User: How does this starting nanobody sit on its target, an ArsR family transcriptional regulator from Desulfovibrionaceae?

Target: MHLMEQLAERLKGLSDPTRLRLLALLDCGELCICDLMEALSLPQSKVSRHMSFLKKSGWVTSHRKGKWVYYTLADPDDQLQVAILTTLREYLPNLAVGAEDHERLKQYLKIKNADSCG

Starting nanobody: DVQLVESGGGLVQPGGSLRLSCAASGRTIEYSPMGWFRQAPGKEREFVVAINSSGSTEDAVSLEGRFTISRDNAKNTVYLQINSLRPEDTAVYYCASRRGFALELVDFPQLYRYWGQGTLVTVSS

Expert: Mainly through CDR3. All structures and binding outcomes here are predictions, with no experiments behind them. Numbering is sequential along each chain, not by an antibody scheme.

The backbone of binder Phe101 and Ala102 hydrogen-bonds to target Asp27, and that of binder Leu111 to target Glu30. Binder Leu105 and Phe108 rest on the target helix bearing Lys106 and Leu109. Salt bridges join binder Arg113 to target Glu30, and Arg27 in CDR1 to target Asp75. Each mutant is compared with the parent, the best design so far.

User: What verdict would you give leucine in place of Arg98, tyrosine in place of Arg99 and serine in place of Leu111?

Expert: Unfavourable; predicted binding falls sharply. In the parent, Arg98 hydrogen-bonds to the backbone of target Cys28, Arg99 lies against target Leu73 and Pro76, and Leu111 meets target Leu31 and Leu109. The mutant cannot be placed reliably, and no single replacement can be blamed.

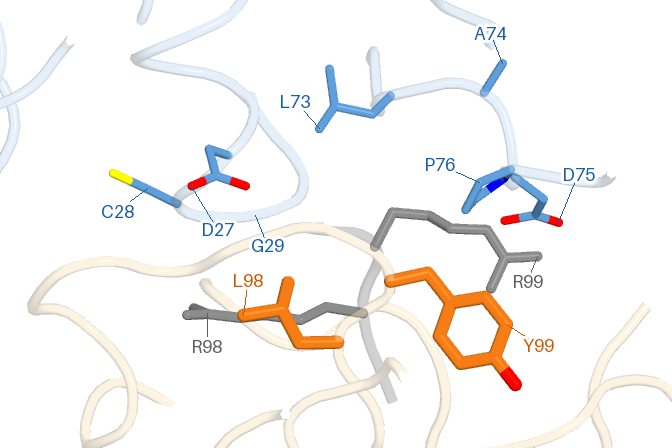
Leucine in place of Arg98 and tyrosine in place of Arg99 near target Cys28 and Leu73, with old side chains gray, new ones orange and target residues blue. Only one of the repeated predictions is pictured each time, with dashes for its possible hydrogen bonds; the text follows the consensus of the predictions, so the two can differ.

User: Does serine in place of Arg27, with aspartate in place of Leu111, compromise binding relative to the parent?

Expert: Yes, it is predicted to compromise it severely, and no dependable pose emerges. Serine cannot keep the salt bridge to target Asp75, and aspartate would bring a charge beside target leucines. Either could be costly.

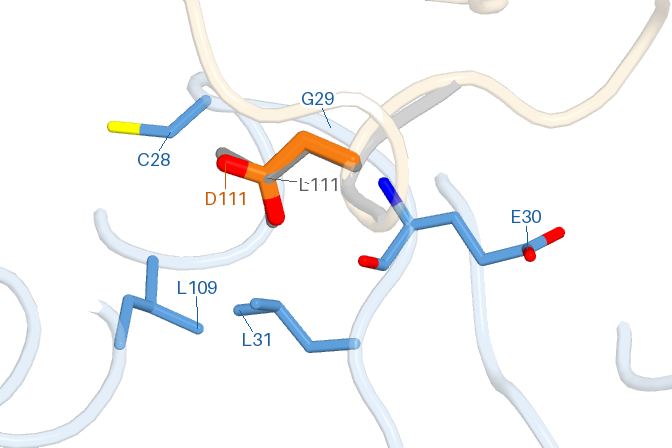
Aspartate in place of Leu111, laid onto the parent's pose near target Leu31 and Leu109.

User: Should I expect aspartate in place of Glu104, serine in place of Phe108 and phenylalanine in place of Leu111 to leave binding intact, or change it?

Expert: Expect a change, much for the worse. The parent's Glu104 hydrogen-bonds to target His102, and its Phe108 covers target Leu109 and Lys110. Losing that cover or crowding binder position 111 might be responsible, but the mutant's placement is too uncertain to tell.

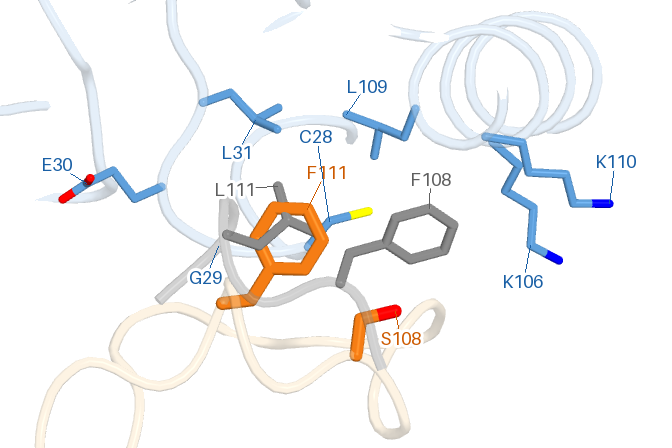
Serine in place of Phe108 and phenylalanine in place of Leu111, near target Leu31, Leu109 and Lys110.

User: Does threonine in place of Arg99, with lysine in place of Tyr112, help or hurt?

Expert: It hurts predicted binding badly. Threonine may be too short to reach target Leu73 and Pro76 as arginine does, while the parent's Tyr112 only grazes target Glu30 and Lys65. Without a trustworthy pose, the cause stays open.

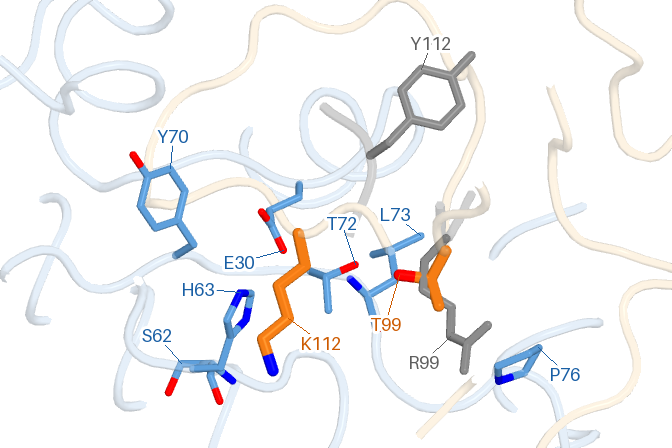
Threonine in place of Arg99 and lysine in place of Tyr112, overlaid on the parent's pose near target Glu30 and Leu73.

User: Predict the effect of histidine in place of Arg99 on complex formation.

Expert: Complex formation is predicted to be strongly favoured. Where arginine simply leans on the target, histidine touches target Thr72 and hydrogen-bonds to target Asp75 and the Leu73 backbone. Its compact ring probably holds polar atoms at a suitable distance for these partners. This mutant becomes the parent.

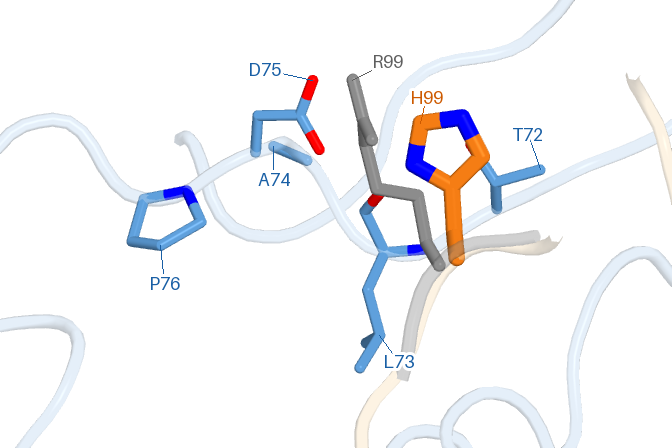
Histidine in place of Arg99, beside target Thr72, Leu73 and Asp75.

User: What is your verdict on glutamine in place of His99?

Expert: Unfavourable; predicted binding goes down. Glutamine still touches target Thr72 but loses the hydrogen bonds to target Leu73 and Asp75. A new bond from the binder's Phe101 backbone to target Arg89 apparently fails to compensate.

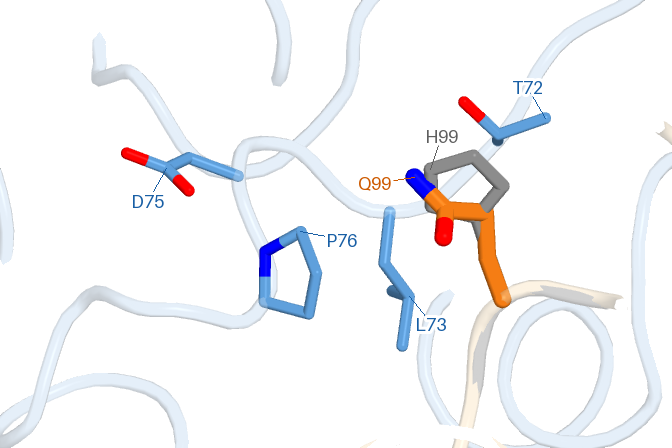
Glutamine in place of His99, near target Thr72 and Asp75.

User: Do phenylalanine in place of Arg98, alanine in place of Phe101 and serine in place of Ala102 compromise binding?

Expert: No, they are a predicted improvement, and all are carried forward. Binder Phe98 lies on target Cys28 and Gly29, without arginine's hydrogen bond. Binder Ala101 gives up target Leu85 but still touches Arg89, and both it and Ser102 keep the backbone bonds to target Asp27. The large ring at 101 thus seems dispensable, though the contacts do not clearly explain the gain.

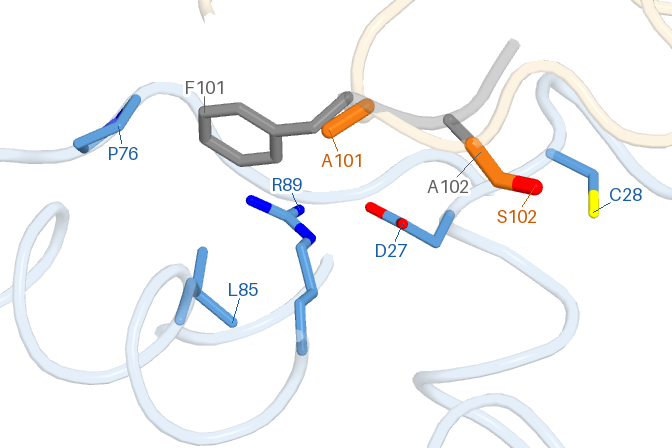
Alanine in place of Phe101 and serine in place of Ala102, near target Asp27, Cys28 and Arg89.

User: Should I expect glutamate in place of Arg27 and phenylalanine in place of the binder's Leu105 to leave binding intact?

Expert: Expect a large change for the worse. Phenylalanine adds contact with target His102 and Leu109, but target Asp75 loses both its salt bridge and its hydrogen bond from binder His99. Glutamate may also repel that aspartate, though the replacements' effects cannot be separated.

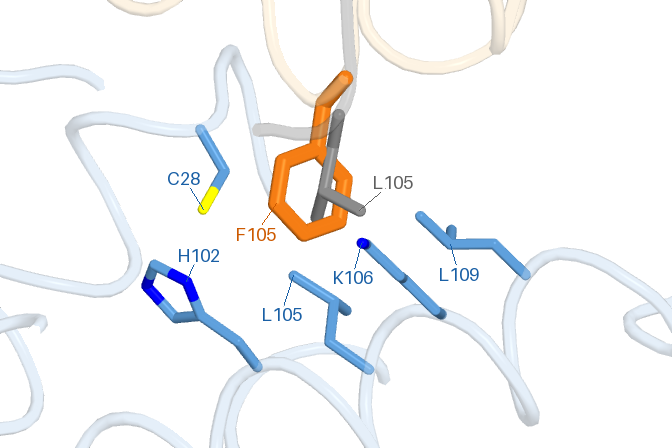
Phenylalanine in place of binder Leu105, near target Cys28, His102 and Leu109.

User: Does tyrosine in place of Phe98, with glycine in place of His99, help or hurt?

Expert: It hurts greatly in the prediction, leaving no reliable pose. Glycine removes the side chain that reaches target Asp75 and may loosen the loop. Tyrosine's added hydroxyl near target Cys28 could also contribute.

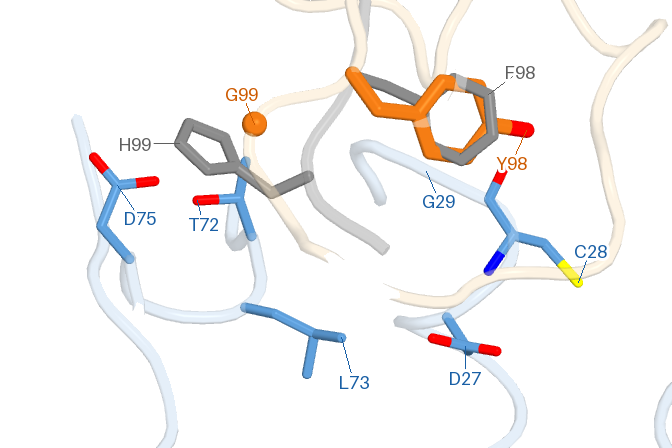
Tyrosine in place of Phe98 and glycine in place of His99, superimposed on the parent's pose near target Cys28 and Asp75.

User: Predict how isoleucine in place of Leu111 and tryptophan in place of Tyr112 affect complex formation.

Expert: It is predicted to be favoured, making this mutant the parent. Isoleucine keeps the backbone bond to target Glu30 but rests on target Gly29 instead of Cys28, Leu31 and Leu109. Tryptophan, like tyrosine, only brushes target Glu30. These contacts leave the improvement unexplained.

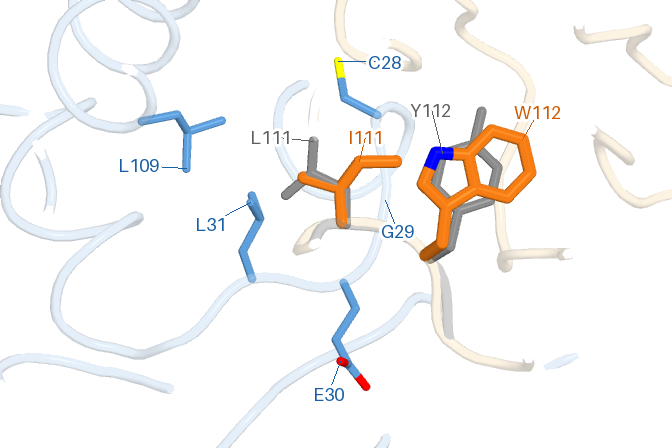
Isoleucine in place of Leu111 and tryptophan in place of Tyr112, near target Gly29 and Glu30.

User: What verdict would you give arginine in place of Phe98, leucine in place of His99 and leucine in place of Ala101?

Expert: Unfavourable; computed binding drops steeply. Arginine regains its bond to target Cys28, but binder Leu99 lacks histidine's hydrogen bonds, and binder Leu101 reaches target Leu85 while losing the backbone-to-backbone bond with target Asp27. Nonpolar contact seems a poor substitute for these polar links.

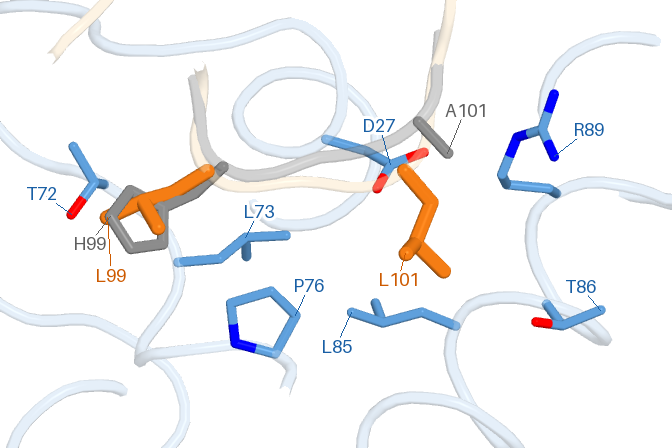
Leucine in place of both His99 and Ala101, near target Asp27, Thr72 and Leu85.

User: Does leucine in place of Glu104 compromise binding?

Expert: No, it is predicted to roughly match the parent, which stays. Glutamate hardly engages the target, and leucine settles against target Cys28 and His102 without evident benefit, suggesting a peripheral position.

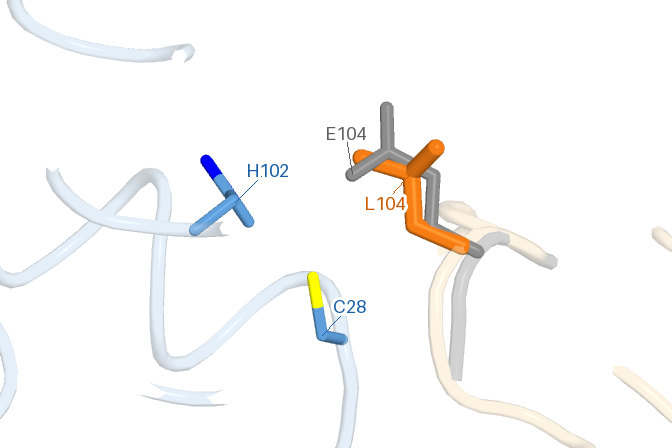
Leucine in place of Glu104, beside target Cys28 and His102.

User: Should I expect arginine in place of Tyr31, serine in place of Ala101 and tyrosine in place of Ser102 to change binding?

Expert: Expect it to stay about intact, so the parent is kept. In CDR1, arginine loses tyrosine's contact with target Val82. Binder Ser101 adds hydrogen bonds to target Asp27 and Arg89, while binder Tyr102 reaches target Arg89, Pro93 and His102 but sheds some backbone bonding to Asp27. Gains and losses may cancel.

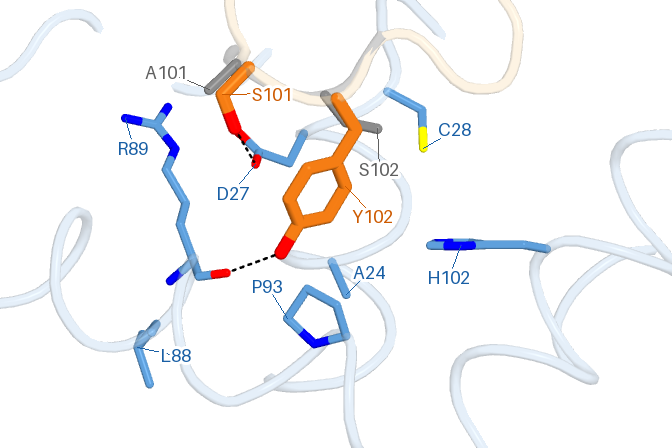
Serine in place of Ala101 and tyrosine in place of Ser102, near target Asp27, Arg89 and Pro93.

User: Does lysine in place of Gly100, with asparagine in place of Ala101, help or hurt?

Expert: It hurts modelled binding severely. The parent's Gly100 skims target Asp27, Leu73 and Arg89. Larger side chains might distort this stretch of CDR3, and lysine could repel the target arginine, but there is no convincing pose to confirm either idea.

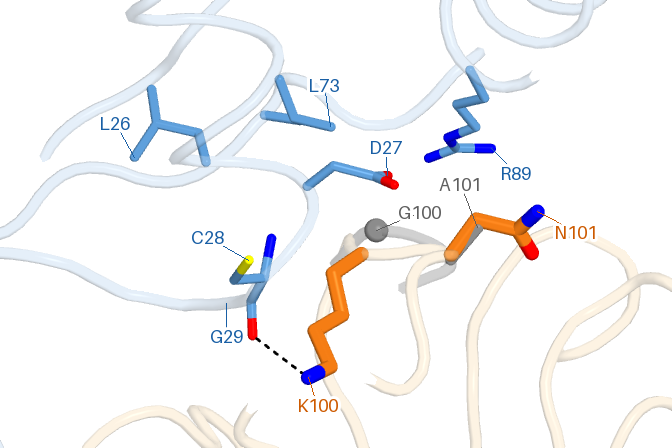
Lysine in place of Gly100 and asparagine in place of Ala101, near target Asp27, Leu73 and Arg89.

User: Predict the outcome for tyrosine in place of Arg27, threonine in place of Ser102 and histidine in place of Ile111.

Expert: Complex formation is predicted to be disfavoured. Tyrosine trades the salt bridge with target Asp75 for contact with Pro76, and binder Phe108 slips off target Lys106 and Lys110. These losses may outweigh the new hydrogen bonds, including threonine's to target Asp27 and histidine's to the target's Glu30 backbone.

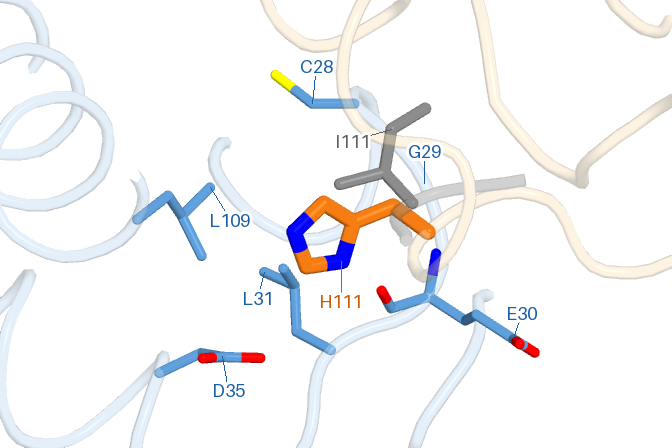
Histidine in place of Ile111, near target Glu30, Leu31 and Leu109.

User: What is your verdict on glutamine in place of His99 in the current parent?

Expert: Neutral; predicted binding is about flat, and histidine stays. Glutamine loses target Thr72 and the bond to the Leu73 backbone, but this time keeps the hydrogen bond to target Asp75. That may be why it is tolerated here and not in the earlier parent.

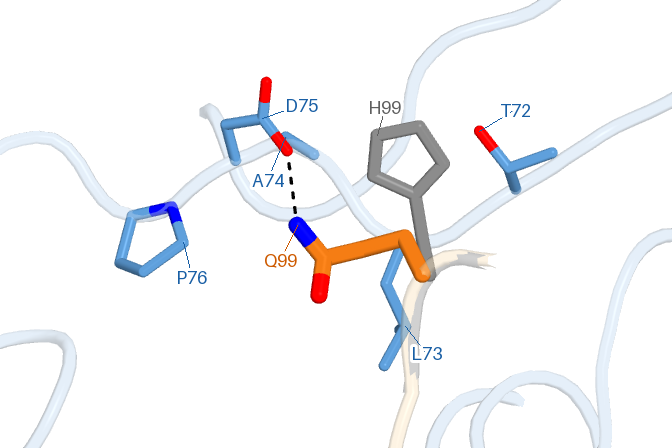
Glutamine in place of His99, beside target Leu73 and Asp75.

User: Which design comes out best overall?

Expert: This one, predicted to bind far better than the start: DVQLVESGGGLVQPGGSLRLSCAASGRTIEYSPMGWFRQAPGKEREFVVAINSSGSTEDAVSLEGRFTISRDNAKNTVYLQINSLRPEDTAVYYCASFHGASLELVDFPQIWRYWGQGTLVTVSS

It carries Phe98, His99, Ala101, Ser102, Ile111 and Trp112, all in CDR3. Only histidine's benefit is seen in isolation.

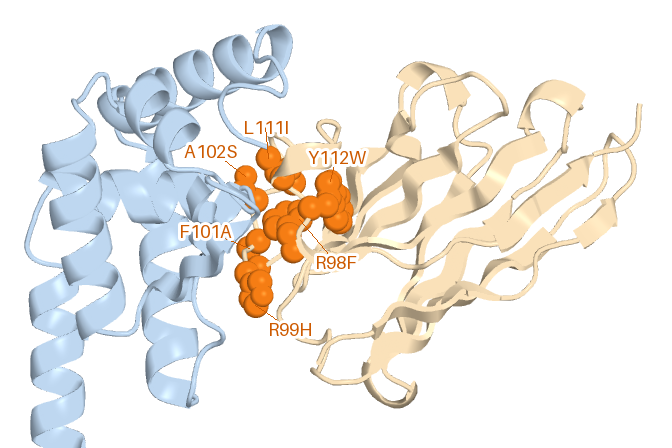
The whole final complex, with the target pale blue, the binder pale orange and side chains that differ from the start as orange spheres.

User: What does this target want from a binder?

Expert: The predictions favour polar partners for target Asp75: histidine at binder position 99, with glutamine a context-dependent substitute, and probably arginine at 27. They also favour a loop whose backbone bonds to target Asp27, with glycine at binder position 100 and a small residue at 101. Binder positions 102 and 104 look more permissive.

On the binder's nonpolar side, the favoured design has phenylalanine at 98 over target Cys28 and Gly29, Leu105 and Phe108 against the target helix, and an aliphatic residue at 111. The backbone at that position holds target Glu30, as does the salt bridge from binder Arg113.

The predictions argue against removing the partners of target Asp75, enlarging binder Gly100, stripping the ring from binder Phe108 or making position 111 polar, though most of that evidence comes from combined replacements. Added contact alone does not reliably improve predicted binding.